Designing an antibody against a dynein light chain

The surface covered by this binder is the face of a helix on a plant dynein light chain (from Pentapetalae), together with the nearby N-terminal stretch. It offers nonpolar side chains bordered by polar and charged ones. The binder is an antibody Fv, and HC and LC always mean the antibody's heavy and light chains. Every structure and every gain or loss in binding described here is a computational prediction, unchecked by experiment.

Target: MLEGKALIEDTDMPVKMQIQAMACASQALDVYDVLDCKSIAAHIKKEFDKKYGGGWQCVVGSNFGCFFTHTKGTFIYFTLETLNFLIFKGASSPPSSPR

Starting design: VH: EVTLKESGPALVKPTQTLTLTCTFSGFSLDTEGTADGWIRQPPGKALEWLANIYLKGEKVYNPSLKNRLTISKDTSKNQVVLTMTNMDPVDTATYYCARSFLRAFDVWGQGTMVTVSS VL: DIQMTQSPSSLSASVGDRVTITCLASEDIDDLLAWYQQKPGKAPKLLIYANNTRQSGVPSRFSGSGSGTDYTLTISSLQPEDFATYYCQQLDSEPATFGGGTKVEIK

Computed backbone of the complex, before any changes:
Amino acid sequence: MLEGKALIEDTDMPVKMQIQAMACASQALDVYDVLDCKSIAAHIKKEFDKKYGGGWQCVVGSNFGCFFTHTKGTFIYFTLETLNFLIFKGASSPPSSPR
Amino acid sequence: EVTLKESGPALVKPTQTLTLTCTFSGFSLDTEGTADGWIRQPPGKALEWLANIYLKGEKVYNPSLKNRLTISKDTSKNQVVLTMTNMDPVDTATYYCARSFLRAFDVWGQGTMVTVSS
Amino acid sequence: DIQMTQSPSSLSASVGDRVTITCLASEDIDDLLAWYQQKPGKAPKLLIYANNTRQSGVPSRFSGSGSGTDYTLTISSLQPEDFATYYCQQLDSEPATFGGGTKVEIK
Repeated sequence: MLEGKALIEDTDMPVKMQIQAMACASQALDVYDVLDCKSIAAHIKKEFDKKYGGGWQCVVGSNFGCFFTHTKGTFIYFTLETLNFLIFKGASSPPSSPR
Repeated sequence: EVTLKESGPALVKPTQTLTLTCTFSGFSLDTEGTADGWIRQPPGKALEWLANIYLKGEKVYNPSLKNRLTISKDTSKNQVVLTMTNMDPVDTATYYCARSFLRAFDVWGQGTMVTVSS
Repeated sequence: DIQMTQSPSSLSASVGDRVTITCLASEDIDDLLAWYQQKPGKAPKLLIYANNTRQSGVPSRFSGSGSGTDYTLTISSLQPEDFATYYCQQLDSEPATFGGGTKVEIK
């Protein structure tokens, strides 16, 4: 279902983490209304914090623009059903040299 | 509704080549990001994965059977075809086609029993 | 190849019982584990994928848990339609491998 109905737009996550992101999104859509994007995003963030440690961010919606800095290997952007999902872990601290 | 149906011979003689066809309904092989797989189950035994084919045409085979298996798809007919050469009585099993879903199989055909016997 | 060892191979239970089935992987499979239900003469039916995510339409009495190499399927209150054989499956790495099955029978 998810591989047949999900489209990854861009990612630097390991494949296993990509699968967890899409599974978590599918699970959220079984619980929450597709219009309740805030609850969907909160669910995904909470599950990722629990599984992979704190600091995860999640954006869910049908149309949005985003620009952000993320920790290497923690970013995914994908479409599932009518929604776009952005999951990433924010940078823990600024580097002492330019990014 | 997505459904899959296997078709092919019920009886094959040893050394012959088995050709099985999986036909999809309610789902298009050329318009959705999906994969199709083949799994077999000998009577009373565990399930054994055979092969997957992905939307972009990548094919992956069970290494123990790699030199005997060929998988292909025909998107115009909404079909996936599995060919298995040099059949032996130990290959007697129910053969399933299934849709791949995040490293699992979420939709299965009804299965087709293939008996290999002289 | 990752070997999946499923236990018990069979069990007897009554309607309403809590049933647990275990699956041990020969190496860490990082939650990439699925559970299937199969009734005689029928194809397997996906119950749970990614360790603990229920497939759409699967009753909430089915749940998956575990991590690393040790995984469990739980049926919290067994119903008459739940008497079947259950299989675990990993695809953390190819080839996909299945457990030997657990037959759940009427006591």

Numbering runs sequentially along each chain and follows no antibody scheme. At the start, HC Leu102 in CDR-H3 rests on target Ile19, Met22 and Ala23, and HC Phe101 lies against target Leu2. HC Arg103 and LC Leu32 also meet target Ile19. LC Tyr49 touches target Ala23 and hydrogen bonds to Ser26, while LC Thr53 meets target Gln27. LC Asp30 sits against target Lys16, and LC Asp31 and Asp92 form salt bridges with target Lys51 and Lys16, respectively. Each design is made from the best so far, the incumbent, and compared with it.

Design 1 changes HC Arg99 to Leu, HC Phe101 to Asn and LC Arg54 to Glu, and it underperforms badly in silico. Neither arginine has much contact in the incumbent, whereas the phenylalanine ring covers target Leu2. Trading that ring for a small amide is a plausible cost, but the variant has no reliable pose in which to check this.

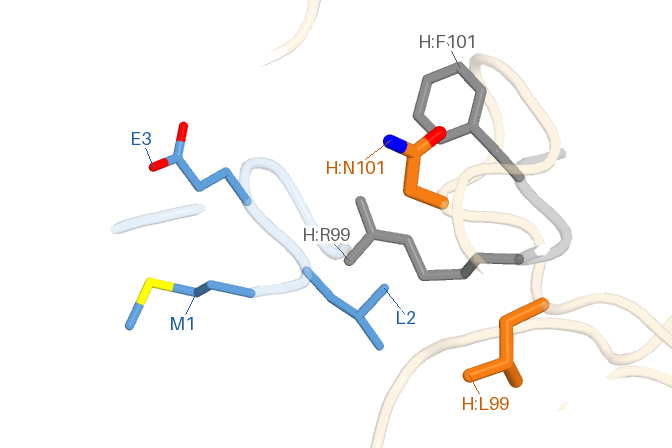
HC Phe101 to Asn and HC Arg99 to Leu near target Met1, Leu2 and Glu3, with old side chains gray, new ones orange and target residues blue. The close-ups each come from a single predicted structure, whose polar contacts are dashed; the discussion ignores those that don't recur across predictions.

Design 2, HC Phe105 to Leu with LC Asp92 to Tyr, underperforms in silico. It gives up the salt bridge to target Lys16 and alters a phenylalanine with no stable target contact. Its placement is uncertain, and either edit could be responsible.

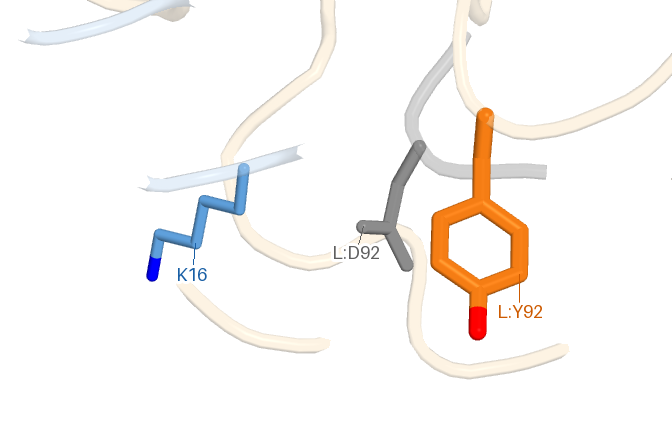
LC Asp92 to Tyr beside target Lys16.

Design 3 pairs HC Leu55 to Lys with LC Asp92 to Tyr and roughly ties the incumbent in silico. The new lysine only grazes target Leu7 and Thr79, and the tyrosine replaces the salt bridge with no lasting contact. That bridge therefore seems dispensable, which casts some suspicion on the HC Phe105 edit in design 2. The starting design remains the incumbent.

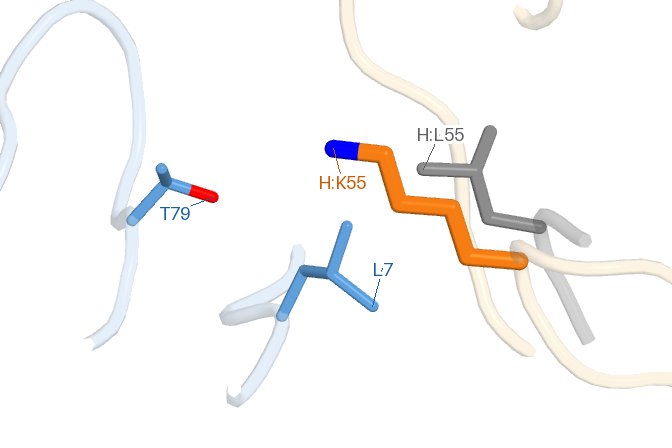
HC Leu55 to Lys near target Leu7 and Thr79, with the old binder laid onto the new pose.

With HC Phe101 to Leu and HC Leu102 to His, design 4 underperforms by a wide margin in silico. No dependable pose emerges. The edits shrink the side chain on target Leu2 and bring a polar ring to the position facing Ile19, Met22 and Ala23, so poorer hydrophobic packing is a reasonable inference.

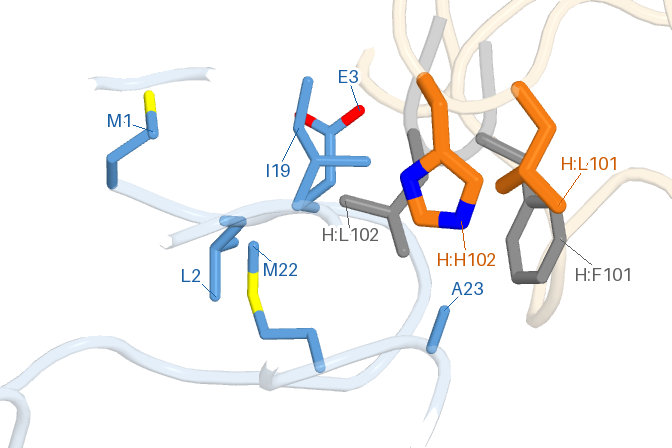
HC Leu102 to His and HC Phe101 to Leu with target Leu2, Ile19, Met22 and Ala23.

Design 5 takes HC Leu102 to Gln and LC Tyr49 to Asn, and in silico it greatly underperforms. Both original residues touch target Ala23, and the tyrosine also bonds to Ser26. Amides probably cover this helix face poorly, although the new contacts cannot be assigned.

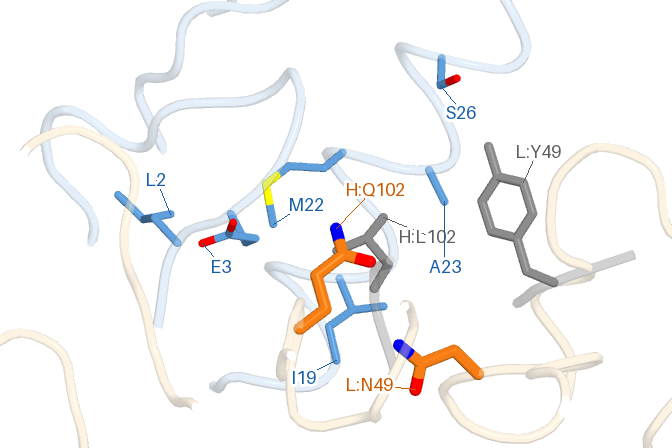
HC Leu102 to Gln and LC Tyr49 to Asn with target Ile19, Met22, Ala23 and Ser26.

HC Glu32 to Gln and HC Leu102 to Asp give design 6, which underperforms severely in silico. The glutamate has no regular partner on the target, so the aspartate is the likelier cause: burying a charge against nonpolar residues sacrifices its hydration for little return. The predicted complex is too uncertain to confirm this.

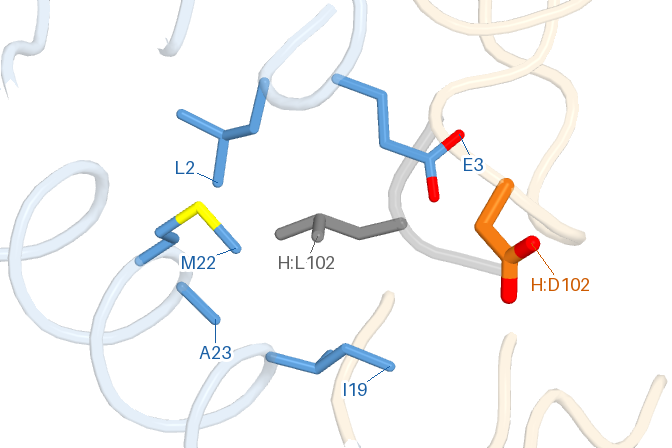
HC Leu102 to Asp, laid onto the earlier pose, near target Ile19, Met22 and Ala23.

Design 7 combines HC Phe101 to Asp, HC Leu102 to Asn and LC Asp30 to Phe. It underperforms heavily in silico. Both hydrophobic contacts of CDR-H3 turn polar, and an acid beside target Lys16 disappears. Without a trustworthy pose, these possible costs cannot be separated.

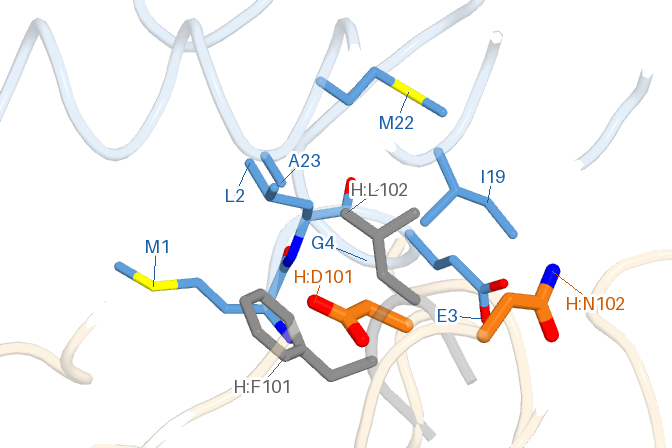
HC Leu102 to Asn and HC Phe101 to Asp, laid onto the earlier pose, near target Leu2, Ile19 and Met22.

In design 8, HC Gly33 to His, HC Ser100 to Asn, HC Phe101 to Val and LC Leu32 to His together underperform sharply in silico. The variant cannot be placed with confidence. Valine may be too short to replace the ring on target Leu2, and histidine may suit target Ile19 less well than leucine does.

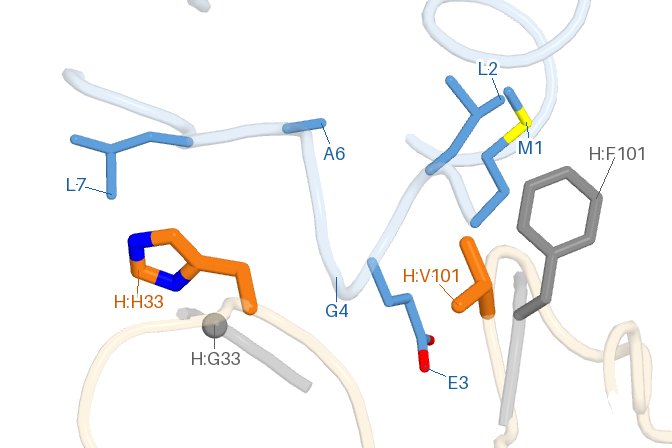
HC Gly33 to His and HC Phe101 to Val, laid onto the earlier pose, near target Leu2, Ala6 and Leu7.

Design 9 changes HC Leu102 to Ile and LC Asp31 to Asn, and it outperforms the incumbent by a wide margin in silico. The pose shifts. HC residue 102 keeps target Ile19 and Met22 but exchanges Ala23 for Gln18, while LC residue 31 loses its bridge to target Lys51 and merely brushes Gln20. HC Phe101 gains target Ile8 and Met22, and HC Thr31 gains target Leu7, as HC Arg103 leaves target Ile19 and LC Asp30 leaves target Lys16. Broader nonpolar burial may explain the gain, though neither edit can claim it alone. Both are carried forward.

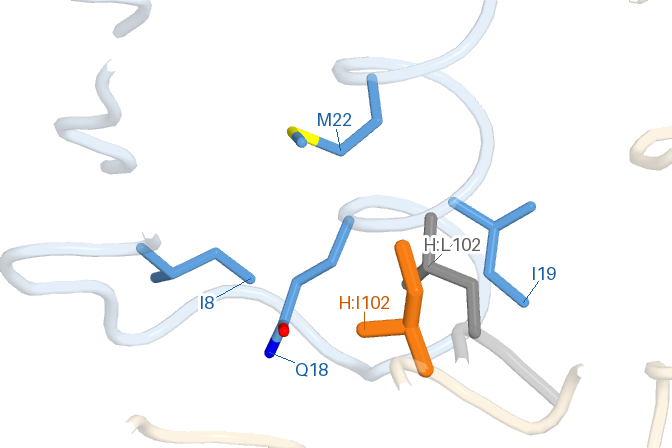
HC Leu102 to Ile among target Ile8, Gln18, Ile19 and Met22, with the old binder laid onto the new pose.

Design 10, HC Glu32 to Ile with HC Ile102 to Leu, outperforms in silico and becomes the incumbent. HC Ile32 keeps the glutamate's contact with target Ile8 and adds Asp10, where a neutral side chain plausibly avoids repulsion between acids. The restored leucine retains target Gln18, Ile19 and Met22 and reaches Ile8 as well, and LC Ser56 picks up target Met1. Isoleucine at HC 102 thus appears unnecessary for the shifted arrangement.

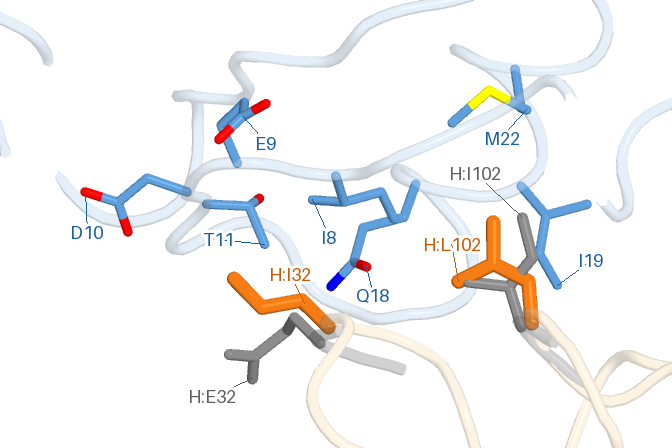
HC Ile102 to Leu and HC Glu32 to Ile with target Ile8, Asp10, Gln18, Ile19 and Met22.

Design 11 carries LC Asp30 to Glu, LC Leu32 to Val and LC Tyr49 to Val, and it underperforms markedly in silico. In the incumbent, LC Asp30 now bridges to target Lys51 and bonds through its backbone to Gln20; the longer glutamate pairs with Lys16 instead. LC Val32 preserves contact with target Lys16 and Ile19, but LC Val49 loses the tyrosine's hold on target Leu2 and Ile19. HC Phe101 also releases target Leu2, and LC Ser56 releases target Met1. Reach seems to matter even when charge or hydrophobicity is conserved.

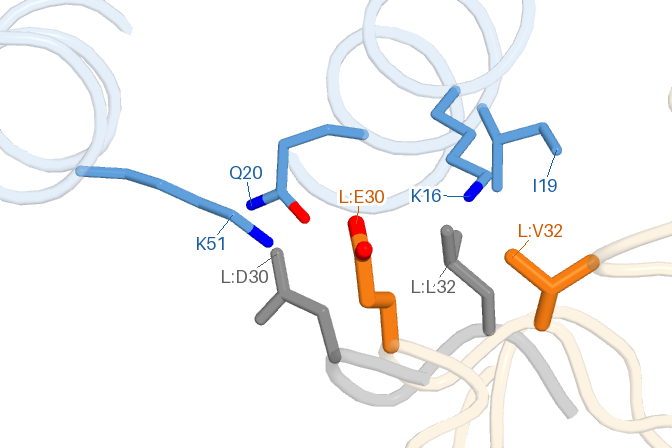
LC Leu32 to Val and LC Asp30 to Glu with target Lys16, Ile19, Gln20 and Lys51.

HC Leu55 to Arg, HC Ala104 to Ile, LC Thr53 to Val and LC Asp92 to Tyr make up design 12, which outperforms in silico. LC Val53 settles against target Ala23 and Gln27, which threonine only skims, perhaps because a methyl suits that surface better than a hydroxyl. LC Tyr92 stays against target Lys16, with a hydrogen bond replacing the salt bridge. Neither edited HC position has a persistent contact, and HC Leu102 and LC Ser56 lose target Met22 and Met1, respectively. No edit is isolated, and all four pass into the incumbent.

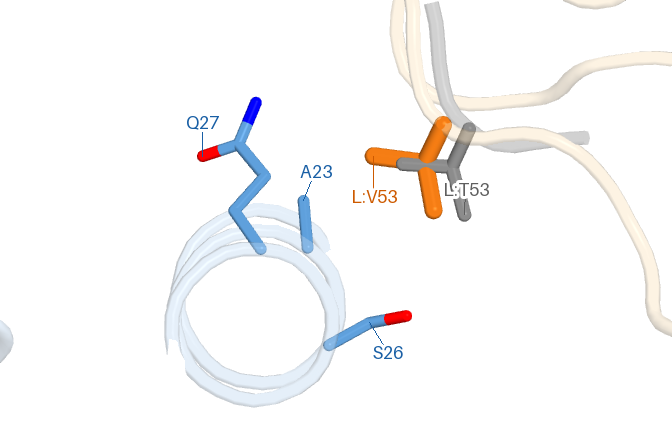
LC Thr53 to Val beside target Ala23, Ser26 and Gln27.

With LC Asp30 to Phe, LC Tyr49 to Phe and LC Tyr92 to Ala, design 13 underperforms in silico. LC Phe30 keeps the backbone bond to target Gln20 but cannot form the bridge to Lys51, and LC Ala92 scarcely reaches target Lys16. Since LC Phe49 still meets target Ala23, the lost lysine interactions are the more likely explanation.

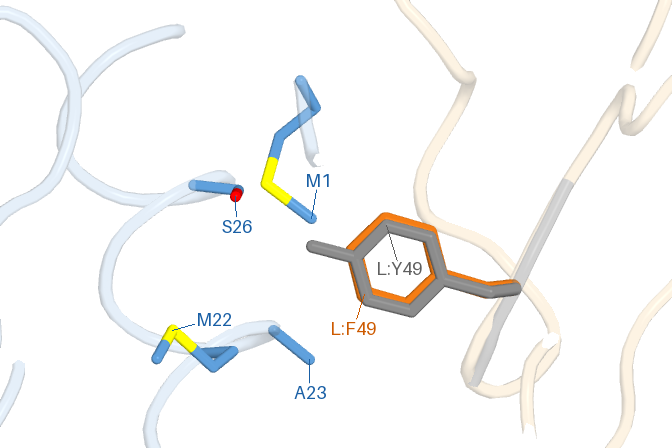
LC Tyr49 to Phe near target Met1, Met22, Ala23 and Ser26.

Design 14 changes HC Leu102 to Phe, LC Asp30 to Ser, LC Tyr49 to His and LC Ala50 to Asp. In silico it greatly underperforms. There is no credible pose, so only the old contacts guide interpretation. Phenylalanine may crowd target Ile8, Gln18 and Ile19, serine lacks the charge for Lys51, and the new aspartate could bring a charge close to Ile19 and Ala23.

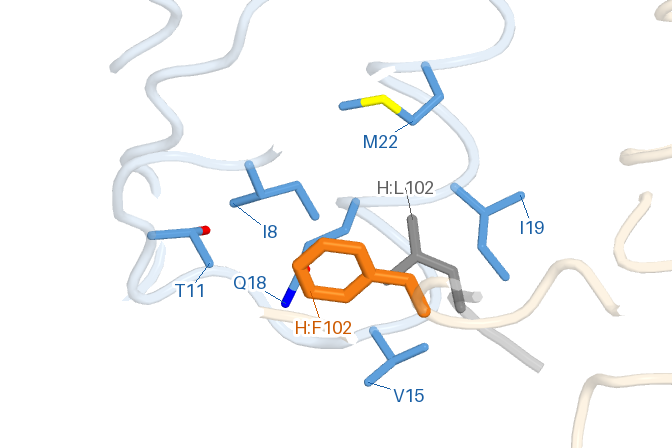
HC Leu102 to Phe, laid onto the earlier pose, among target Ile8, Val15, Gln18 and Ile19.

Design 15 brings HC Thr34 to Val, HC Asp36 to Val and LC Gln55 to Leu, and it outperforms in silico. None of the three polar originals engages the target steadily. Now HC Val34 touches target Met1 and LC Leu55 lies along target Glu3, while HC Val36 stays out of contact. HC Arg99 and Phe101 also gain target Met1, and HC Asp106 hydrogen bonds to the backbone of target Leu2. Together the edits seem to help enclose the target's N-terminus, and all are kept.

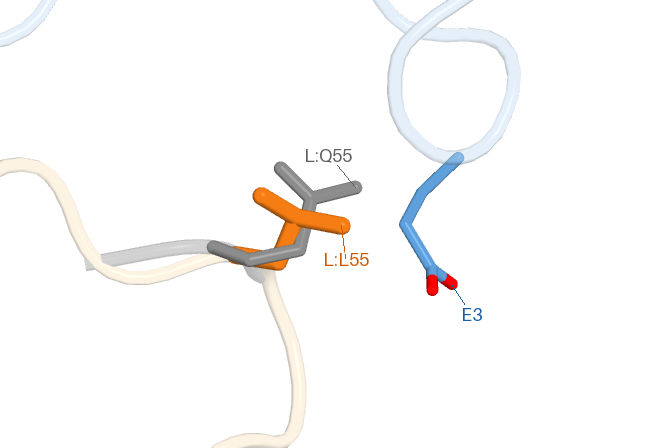
LC Gln55 to Leu beside target Glu3.

Design 15 is the best overall and far outperforms the start in silico, with a confidently predicted interface. It differs from the start by HC Ile32, Val34, Val36, Arg55 and Ile104, and by LC Asn31, Val53, Leu55 and Tyr92.

Final design: VH: EVTLKESGPALVKPTQTLTLTCTFSGFSLDTIGVAVGWIRQPPGKALEWLANIYRKGEKVYNPSLKNRLTISKDTSKNQVVLTMTNMDPVDTATYYCARSFLRIFDVWGQGTMVTVSS VL: DIQMTQSPSSLSASVGDRVTITCLASEDIDNLLAWYQQKPGKAPKLLIYANNVRLSGVPSRFSGSGSGTDYTLTISSLQPEDFATYYCQQLYSEPATFGGGTKVEIK

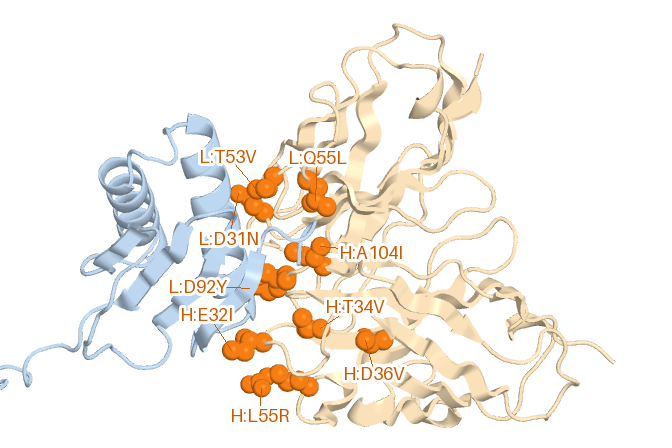
The final complex, with the target pale blue, the binder pale orange and side chains that differ from the start as orange spheres.

The predictions favor a hydrophobic center in CDR-H3. In the final model, the ring of HC Phe101 spans target Met1, Leu2, Ala6, Ile8 and Met22, and HC Leu102 fits against target Ile8, Val15, Gln18 and Ile19, in a position that also accepts isoleucine. Around them, the favored designs keep a ring at LC 49 and aliphatic side chains at LC 32 and 53 for the helix, with more aliphatic residues at HC 32, 34 and 104 and LC 55 for the N-terminal stretch. At the rim, they pair LC Asp30 with target Lys51 and give target Lys16 a hydrogen bonding partner at LC 92.

The predictions disfavor replacing HC Phe101, putting a polar, charged or aromatic residue at HC 102, shrinking LC Tyr49 and exchanging LC Asp30. Each of these edits comes with others, so the advice rests on recurring patterns and does not establish the effect of any single residue.